Engineer: The target is an archaeal PUA domain-containing protein.

Target sequence: MRKAAAQSGELRRLSIMVDYLFGRGVSRALPKEGVRLAYSRRSGRVKLAFHGEDLIATVKPNGAFALTMYGARVLSKSPRFRDNFVEVEPDAEEFVRGGKSVFSKFVRSAGKNVYPRSEVVVVGRGRKVLGVGISVMNGKHMALFKSGVAVKVRAGLER

Starting binder: MTFEEFRERTLARGAKMTDEQLRDIYDFAKDDPAKLAYFANNPSKKGAVASMENFLDWEDAQEQ

Predicted complex (target, then binder):
Amino acid sequence: MRKAAAQSGELRRLSIMVDYLFGRGVSRALPKEGVRLAYSRRSGRVKLAFHGEDLIATVKPNGAFALTMYGARVLSKSPRFRDNFVEVEPDAEEFVRGGKSVFSKFVRSAGKNVYPRSEVVVVGRGRKVLGVGISVMNGKHMALFKSGVAVKVRAGLER
Amino acid sequence: MTFEEFRERTLARGAKMTDEQLRDIYDFAKDDPAKLAYFANNPSKKGAVASMENFLDWEDAQEQ
Repeated sequence: MRKAAAQSGELRRLSIMVDYLFGRGVSRALPKEGVRLAYSRRSGRVKLAFHGEDLIATVKPNGAFALTMYGARVLSKSPRFRDNFVEVEPDAEEFVRGGKSVFSKFVRSAGKNVYPRSEVVVVGRGRKVLGVGISVMNGKHMALFKSGVAVKVRAGLER
Repeated sequence: MTFEEFRERTLARGAKMTDEQLRDIYDFAKDDPAKLAYFANNPSKKGAVASMENFLDWEDAQEQ
């Protein structure tokens, strides 16, 4: 059936996208079976990535991923994915879990792949995934600047 | 529409989704009332993948 052959090729395609966006080898965290992609009919581009019935990511017209919390947890199994992390101070963890954006004064560290408009995972103590969103600034600047929004959170663990 | 309202409406219409799957769709659609209404009114009884694939077909039909 088309789906069985497409799943094999779809894992390969998703792996290429993941490694390009988040770092070489990050895709090793992807499930080996059950990956499915959905495409726009107009553009032929990938729009959705699933594992079984769980959404990993949606894909923007420019090719960027908007990760779900599930997708963030899947990719976080790779130590290489940590380059896309923004770690917050304990005082901010509750706000991020509730879906609130992160001010730069609460950023403890940011991975080397964090740059403006990049998809990031906000983590707390023990690298616990708290939320996902878009960086507003270069990760190197987050630790230096004490004002302004560092990450616009799209979804939090509890919201 | 709040997540709880979205959840109740989709489940009443036969959605076969976990709360996490419903949350993921809600977060995807929440900033666009038309998308959110589509999902709330037209969940697939087959599951989250089918709901999202039906949404893509609906979205493509809106772009003419």

All structures and binding outcomes here are computed, not measured.

The first mutant carries F28H, where the binder's Phe28, in helix 2, rests against the target's Thr58. Which direction does affinity move?

Analyst: Sharply downward, by prediction, so the starting design remains our reference. The mutant has no reliable placement on the target. Histidine's smaller, more polar ring may fit this spot poorly.

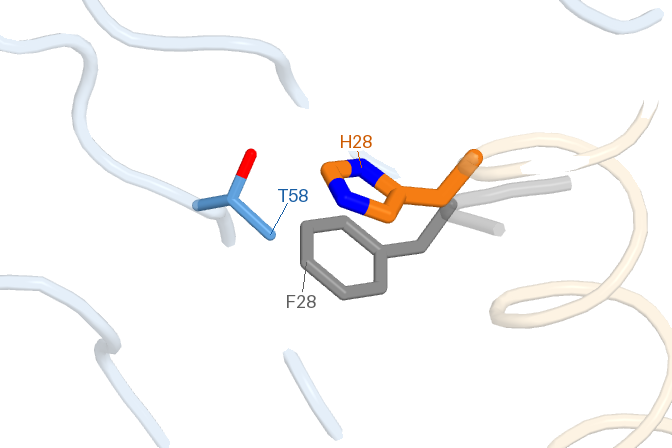
F28H beside the target's Thr58, with the old side chain gray, the new one orange and target residues blue. Each close-up shows one of several predicted models, with close polar atoms joined by dashes; the discussion ignores those that don't recur across predictions.

Engineer: The binder's Asp24 touches the target's Thr68. In helix 4, its Ala48 and Val49 make backbone hydrogen bonds to target Glu53, and its Val49 and Met52 together cover target Leu48 and Phe50. Does D24A+A48F+V49E+M52F reduce binding?

Analyst: Yes, predicted binding falls greatly, and the bound arrangement becomes uncertain. A glutamate at 49 could repel the target's Glu53, but these mutations cannot be judged separately.

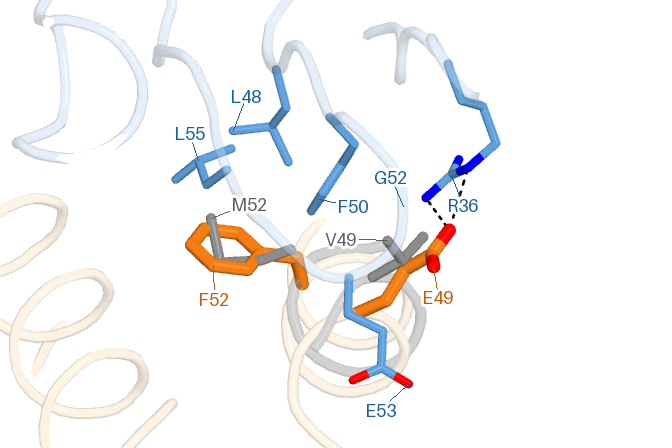
V49E and M52F near the target's Leu48, Phe50 and Glu53.

Engineer: The binder's Glu63 holds the target's Arg42 through a salt bridge and a backbone hydrogen bond. Where does E63Q land relative to the reference?

Analyst: Far below it in the predictions, with no trustworthy complex. Glutamine is similar in size but uncharged, which suggests that this particular interface leans on the charge pair.

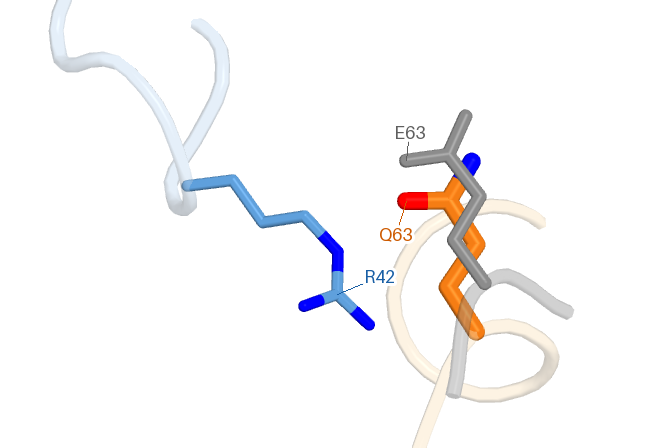
E63Q by the target's Arg42, laid onto the reference pose.

Engineer: V49I+D60Y+E63D+Q64E changes the binder's Val49, on target Phe50 and Glu53; its Asp60, bonded to the backbone of target Arg41; and its Glu63 and Gln64, by target Arg42. Would that strengthen the grip?

Analyst: No, the modelled grip weakens, and the new contacts are unclear. Tyrosine's bulk or aspartate's shorter reach might disturb the fit along the target's arginine-bearing loop.

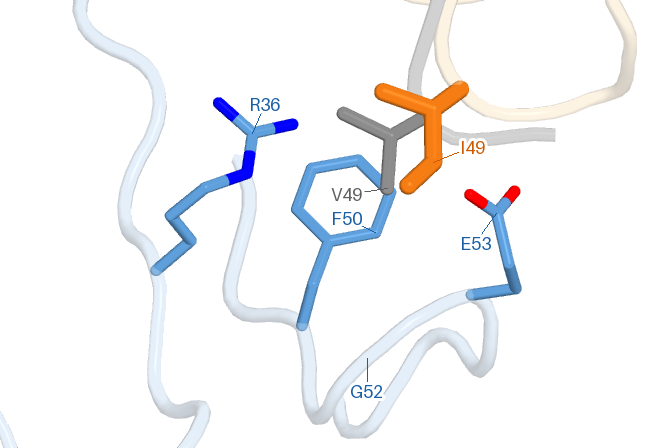
V49I among the target's Arg36, Phe50, Gly52 and Glu53.

Engineer: The binder's Glu20 pairs with target Arg73, and its Leu56 nestles against target Ala38, Lys47 and Leu48. Were it to carry E20W+L56R, how would it fare?

Analyst: Likely worse than the reference. No dependable arrangement emerges. Tryptophan cannot keep the salt bridge, and arginine brings positive charge toward the target's Lys47, so either could contribute.

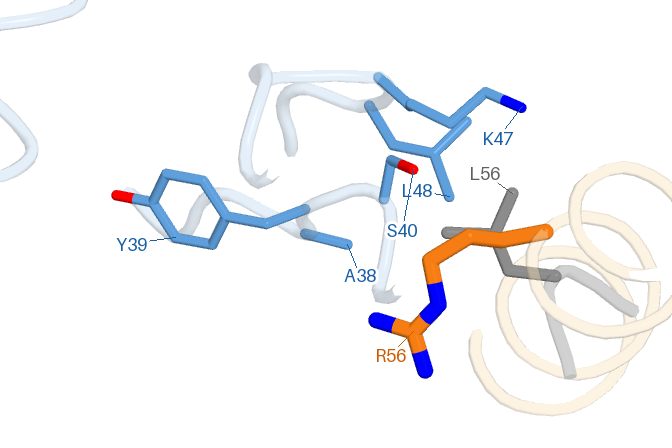
L56R near the target's Ala38, Lys47 and Leu48.

Engineer: E20I+F28L replaces the binder's partners for target Arg73 and Thr58. Where does this mutant stand?

Analyst: Behind the reference in predicted binding, with its position unresolved. Both new side chains are branched hydrocarbons, and the cost may lie in the missing charge, the altered shape at 28, or both.

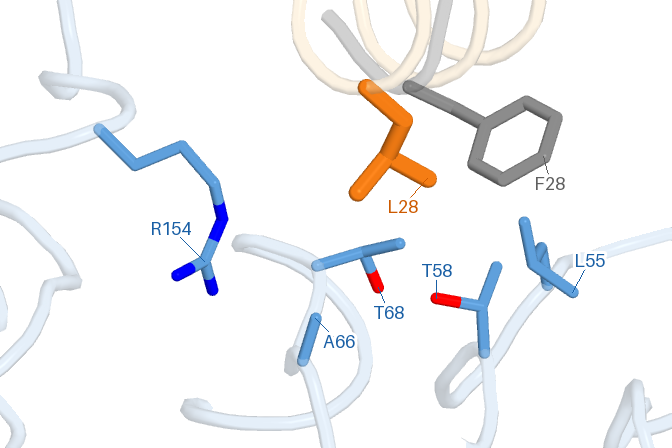
F28L near the target's Thr58, Ala66 and Thr68.

Engineer: The binder's loop residue Lys46 grazes target Glu53, to which its Ala48 backbone bonds. Its Asp57 and Glu63 pair with target Arg41 and Arg42. Which way does affinity move with K46E+A48E+D57G+E63D?

Analyst: Steeply downward, as computed, leaving no clear binding geometry. Added acids may repel the target's Glu53, and glycine may loosen helix 4.

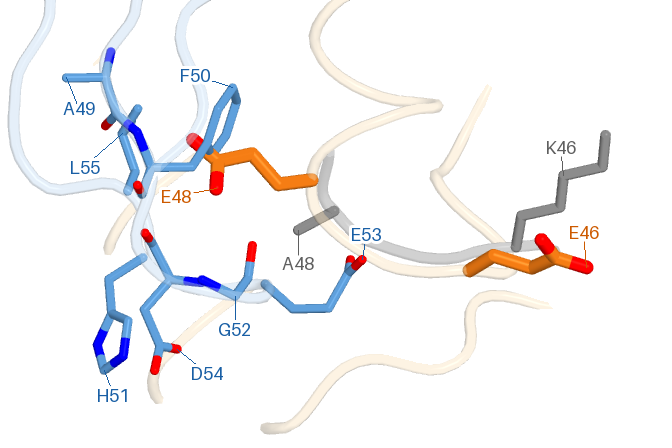
A48E and K46E near the target's Glu53 and Asp54, laid onto the reference pose.

Engineer: K46I+E63Q alters the binder's light touch on target Glu53 and its salt bridge to target Arg42. Does it reduce binding?

Analyst: Yes, predicted binding drops, though less than with E63Q alone. Isoleucine may offset some of the loss, but the complex is too uncertain to show how.

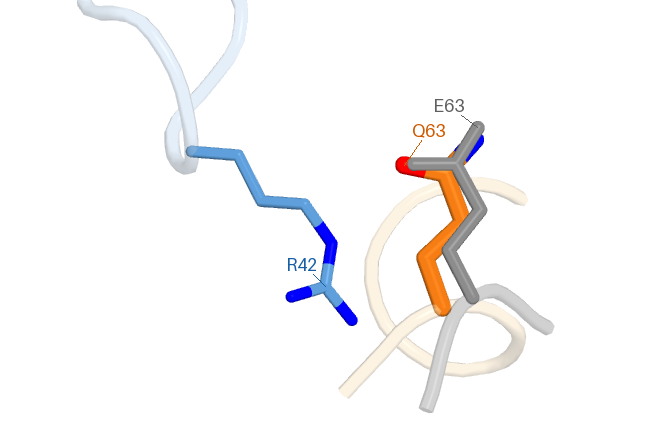
E63Q and the target's Arg42, with the mutant overlaid on the reference pose.

Engineer: Where does D57Q land, given the salt bridge between the binder's Asp57 and the target's Arg41?

Analyst: On par with the reference in the predictions, so it is not kept. Glutamine only brushes that arginine. The bridge seems dispensable here, perhaps because water competes for both charges.

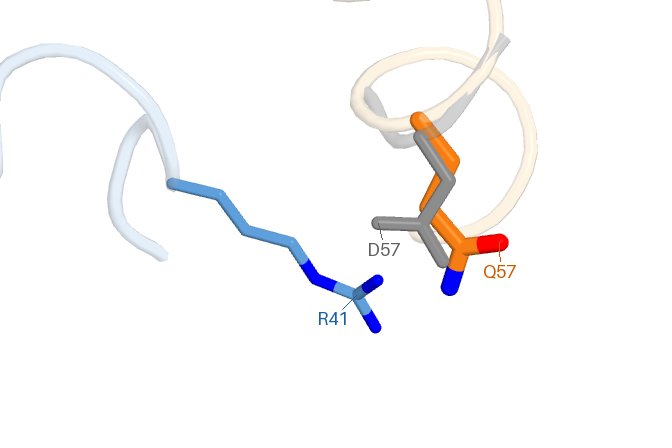
D57Q beside the target's Arg41.

Engineer: The binder's Gln21 hydrogen-bonds to target Asp54 and the backbone of target Glu53, while its Asp60 bonds to the backbone of target Arg41. Would Q21E+D60E tighten the grip?

Analyst: No, the expected grip is much weaker, with no convincing placement. Glutamate at 21 would lose the amide's hydrogen-bond donor and face acidic residues. That is a plausible cause, though the longer side chain at 60 could also matter.

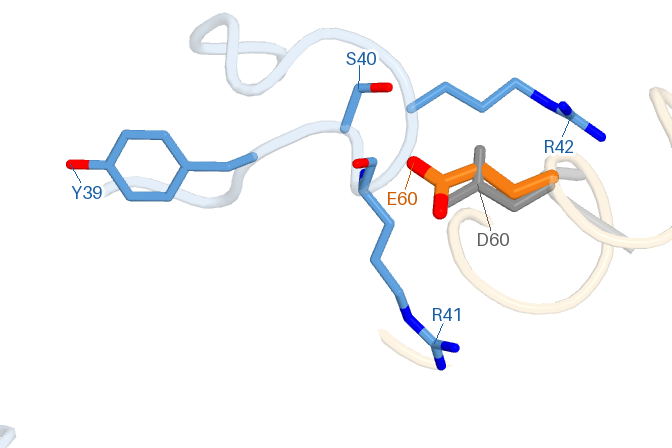
D60E near the target's Ser40, Arg41 and Arg42, laid onto the reference pose.

Engineer: The binder's Asp27, in helix 2, lies against target Ala155. How would it fare with D27Y?

Analyst: Likely on par with the reference, which stays. Tyrosine spreads across the target's Arg154, Ala155 and Arg159, bonding to the last one's backbone, and binder Glu59 gains a salt bridge to target Lys47. However, the binder's Gln21 loses packing and its Lys30 and Asp60 lose hydrogen bonds, so gains and losses may cancel.

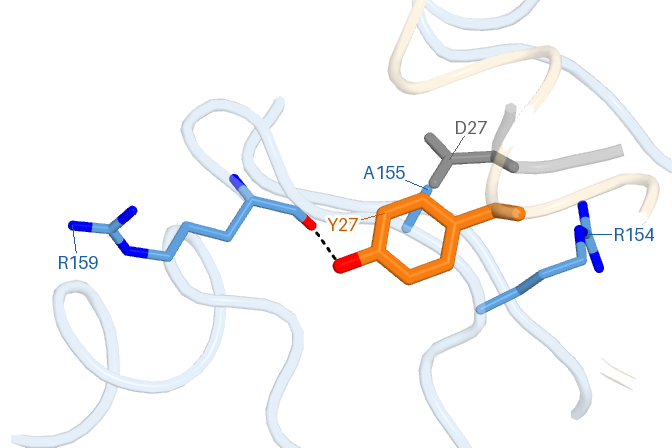
D27Y with the target's Arg154, Ala155 and Arg159.

Engineer: Where does D27E+F28L stand, changing the neighbours that touch the target's Ala155 and Thr58?

Analyst: Behind the reference, by prediction, and without interpretable contacts. Both mutants containing F28L have lost ground, hinting that leucine fits poorly, although neither isolates it.

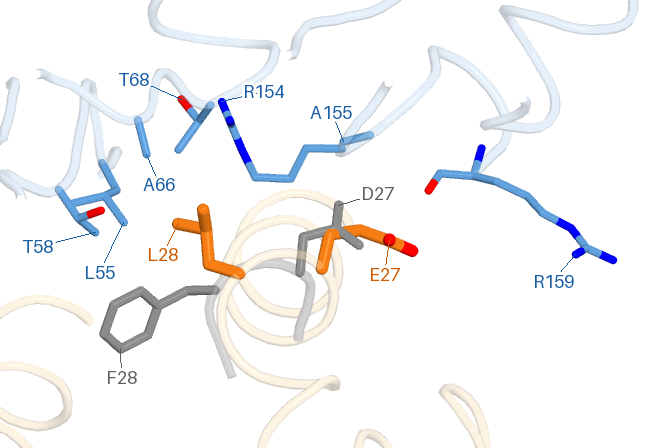
D27E and F28L near the target's Thr58, Arg154 and Ala155.

Engineer: The binder's Val49 sits against target Phe50 and Glu53. Which direction does affinity take with V49K?

Analyst: Upward in the predictions, making this the new reference. Lys49 lies along the target's Arg36 and Phe50 and keeps its backbone bond to target Glu53, although binder Gln21 loses its bond to that residue. Lysine's long hydrocarbon stem probably preserves packing, while its charge may suit the nearby acid even without a salt bridge.

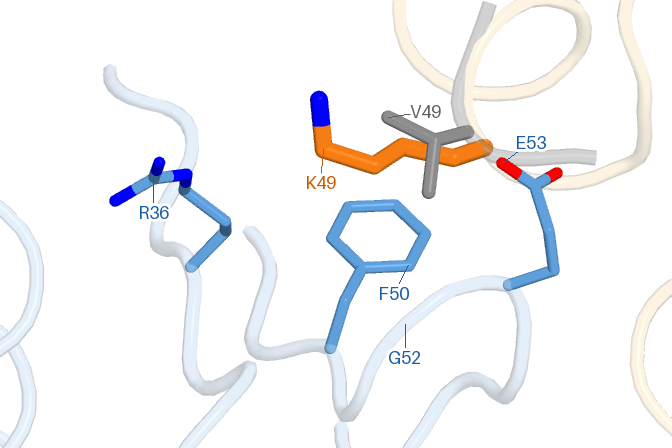
V49K among the target's Arg36, Phe50 and Glu53.

Engineer: In this reference, binder Leu56 touches target Lys47 and Leu48. Binder Asp57 pairs with target Arg41, binder Asp60 skims it, and binder Ala50 has no lasting contact. Does A50R+L56V+D57L+D60L reduce binding?

Analyst: Yes, modelled binding falls a long way, and no settled complex appears. Valine shortens a hydrophobic contact, while the other mutations make helix 4 less negative beside a basic surface. Either effect could hurt.

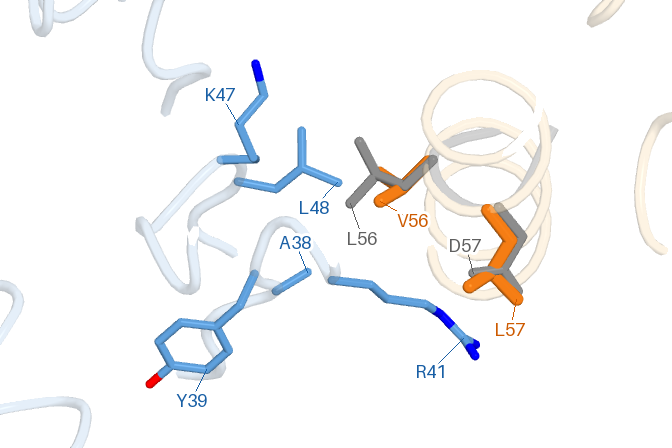
L56V and D57L near the target's Arg41, Lys47 and Leu48, laid onto the reference pose.

Engineer: The binder's Gly47, in the loop before helix 4, only just reaches target Glu53. Where does G47N land?

Analyst: Far below the reference, as computed. Asparagine touches and hydrogen-bonds to that glutamate, but the binder's Gln21 and Ala48 lose contacts with it, and its Lys49 leaves target Arg36. Glycine's small size or flexibility may let the surrounding residues seat properly.

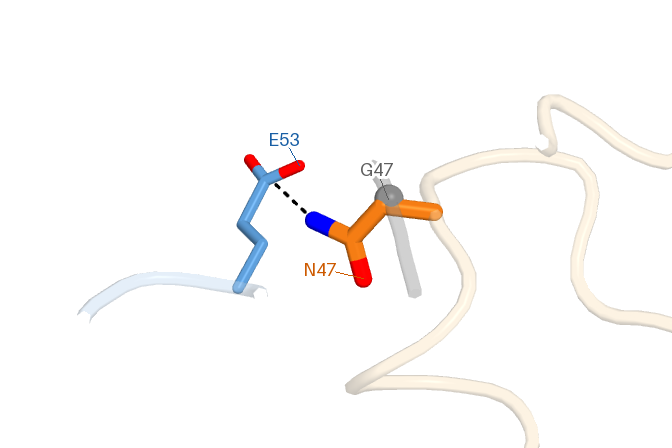
G47N beside the target's Glu53.

Engineer: Would E20Y, replacing the binder's salt bridge to target Arg73, strengthen the grip?

Analyst: No, predicted binding stays roughly where it was, and the mutation is not kept. Tyrosine leans on the same arginine, so ring packing may substitute for the charge pair.

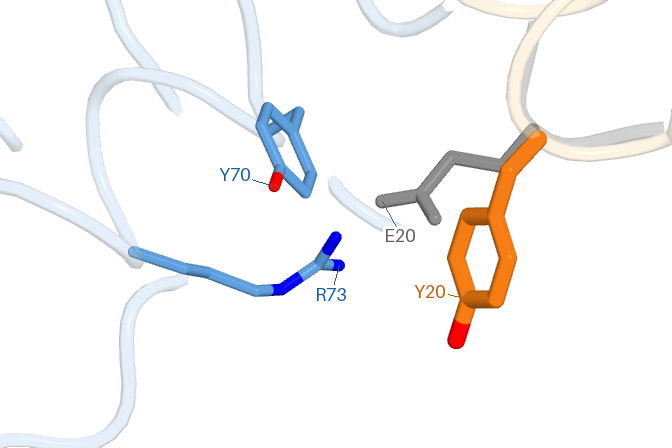
E20Y with the target's Tyr70 and Arg73.

Engineer: Binder Phe28 still rests on target Thr58, and binder Glu63 pairs with target Arg42. How would F28Q+E63Q fare?

Analyst: Likely better, and it becomes the reference, retaining V49K. Gln28 fits against the target's Thr58 and Thr68, hydrogen-bonding to Thr58 and the backbones of Ala66 and Leu67. The binder's Gln21, Asp24 and Asp60 gain bonds to target Glu53, Met69 and Ser40 respectively, while its Gln63 hardly meets target Arg42.

Since E63Q alone hurts the starting design, F28Q is the likelier source of the gain, though it is not isolated and the background differs. A flexible amide may reach polar groups that histidine and leucine cannot satisfy.

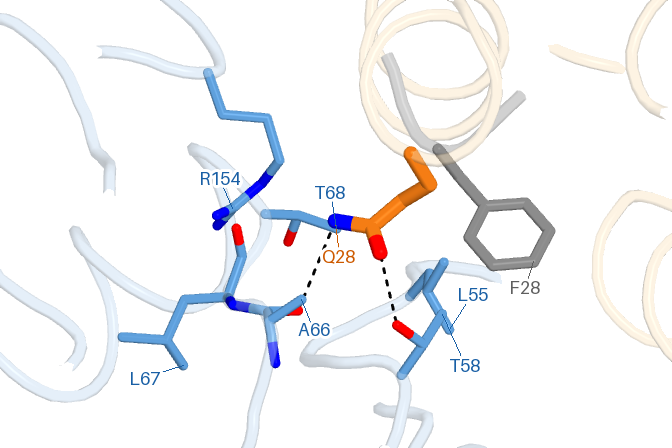
F28Q among the target's Thr58, Ala66, Leu67 and Thr68.

Engineer: The binder's Ala48 now touches target Glu53 and bonds to it through the backbone. Where does A48F stand?

Analyst: Far behind the reference in predicted binding, with no credible placement. The large ring may lack room among its present neighbours.

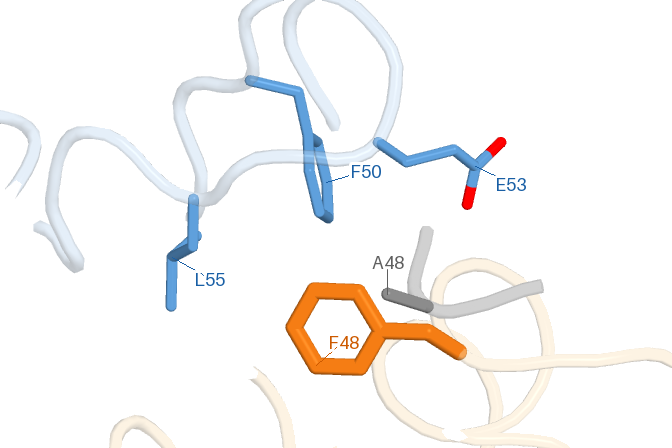
A48F near the target's Phe50, Glu53 and Leu55.

Engineer: Consider Q21K+D24V+A48F+M52F. Binder Gln21 bonds to target Glu53 and Asp54, and binder Asp24 touches target Thr68 and bonds to the backbones of Met69 and Tyr70 beside it. Binder Ala48 meets target Glu53, and binder Met52 covers target Leu48 and Phe50. Which way does affinity move?

Analyst: Upward, by prediction, so all of these are kept. Lys21 forms a salt bridge with target Asp54 and retains the bond to target Glu53's backbone. Phe48 and Phe52 both press on target Leu55, with Phe52 also on target Leu48, while Val24 makes only glancing contact.

Elsewhere, binder Gln28 trades its bond to target Leu67 for one to target Arg154, and binder Asp60 settles against target Arg42. The binder's Glu20 and Lys49 let go of target Arg73 and Arg36. Because A48F alone does so badly, its companions probably accommodate the ring or outweigh its cost, but none can be credited individually.

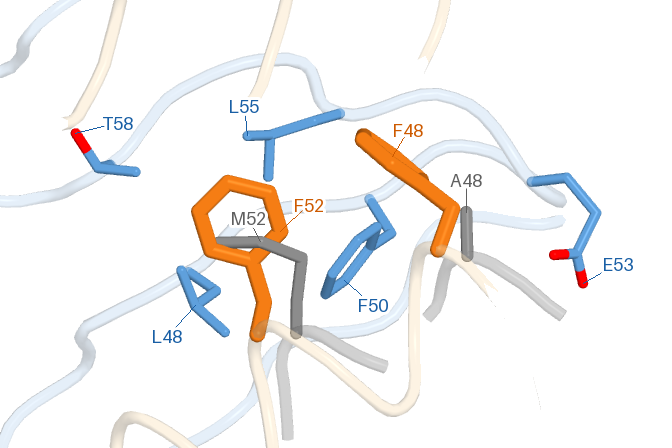
M52F and A48F near the target's Leu48, Phe50 and Leu55.

Engineer: Which design is best overall?

Analyst: That one, predicted to bind far better than the start. It carries Q21K+D24V+F28Q+A48F+V49K+M52F+E63Q.

Final binder: MTFEEFRERTLARGAKMTDEKLRVIYDQAKDDPAKLAYFANNPSKKGFKASFENFLDWEDAQQQ

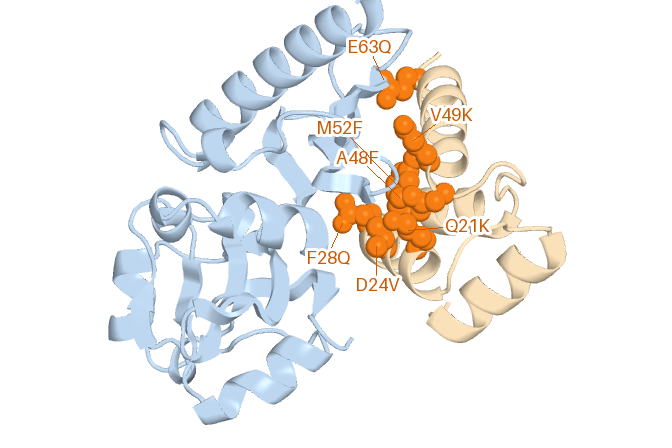
The whole final complex, with the target pale blue, the binder pale orange and side chains that differ from the start as orange spheres.

Engineer: What does this target want from a binder?

Analyst: On binder helix 2, the predictions favor hydrogen-bond donors: lysine at 21 facing target Glu53 and Asp54, and glutamine at 28 reaching target Thr58 and the nearby backbone. On helix 4, they favor hydrophobic cover for target Leu48 and Leu55, supplied by phenylalanines at 48 and 52 and leucine at 56, with lysine at 49 across target Phe50. They also support keeping the binder's Gly47, and its Asp60 against the target loop from Ser40 to Arg42.

The binder's salt bridges at 20 and 57 look replaceable, whereas losing the charge at 63 or adding a ring at 48 is favored only alongside certain other mutations. The predictions argue against histidine at 28 and asparagine at 47. Less certainly, since the evidence comes from combined mutations, they discourage leucine at 28, replacing Leu56, and placing new acids near the target's Glu53 and Asp54.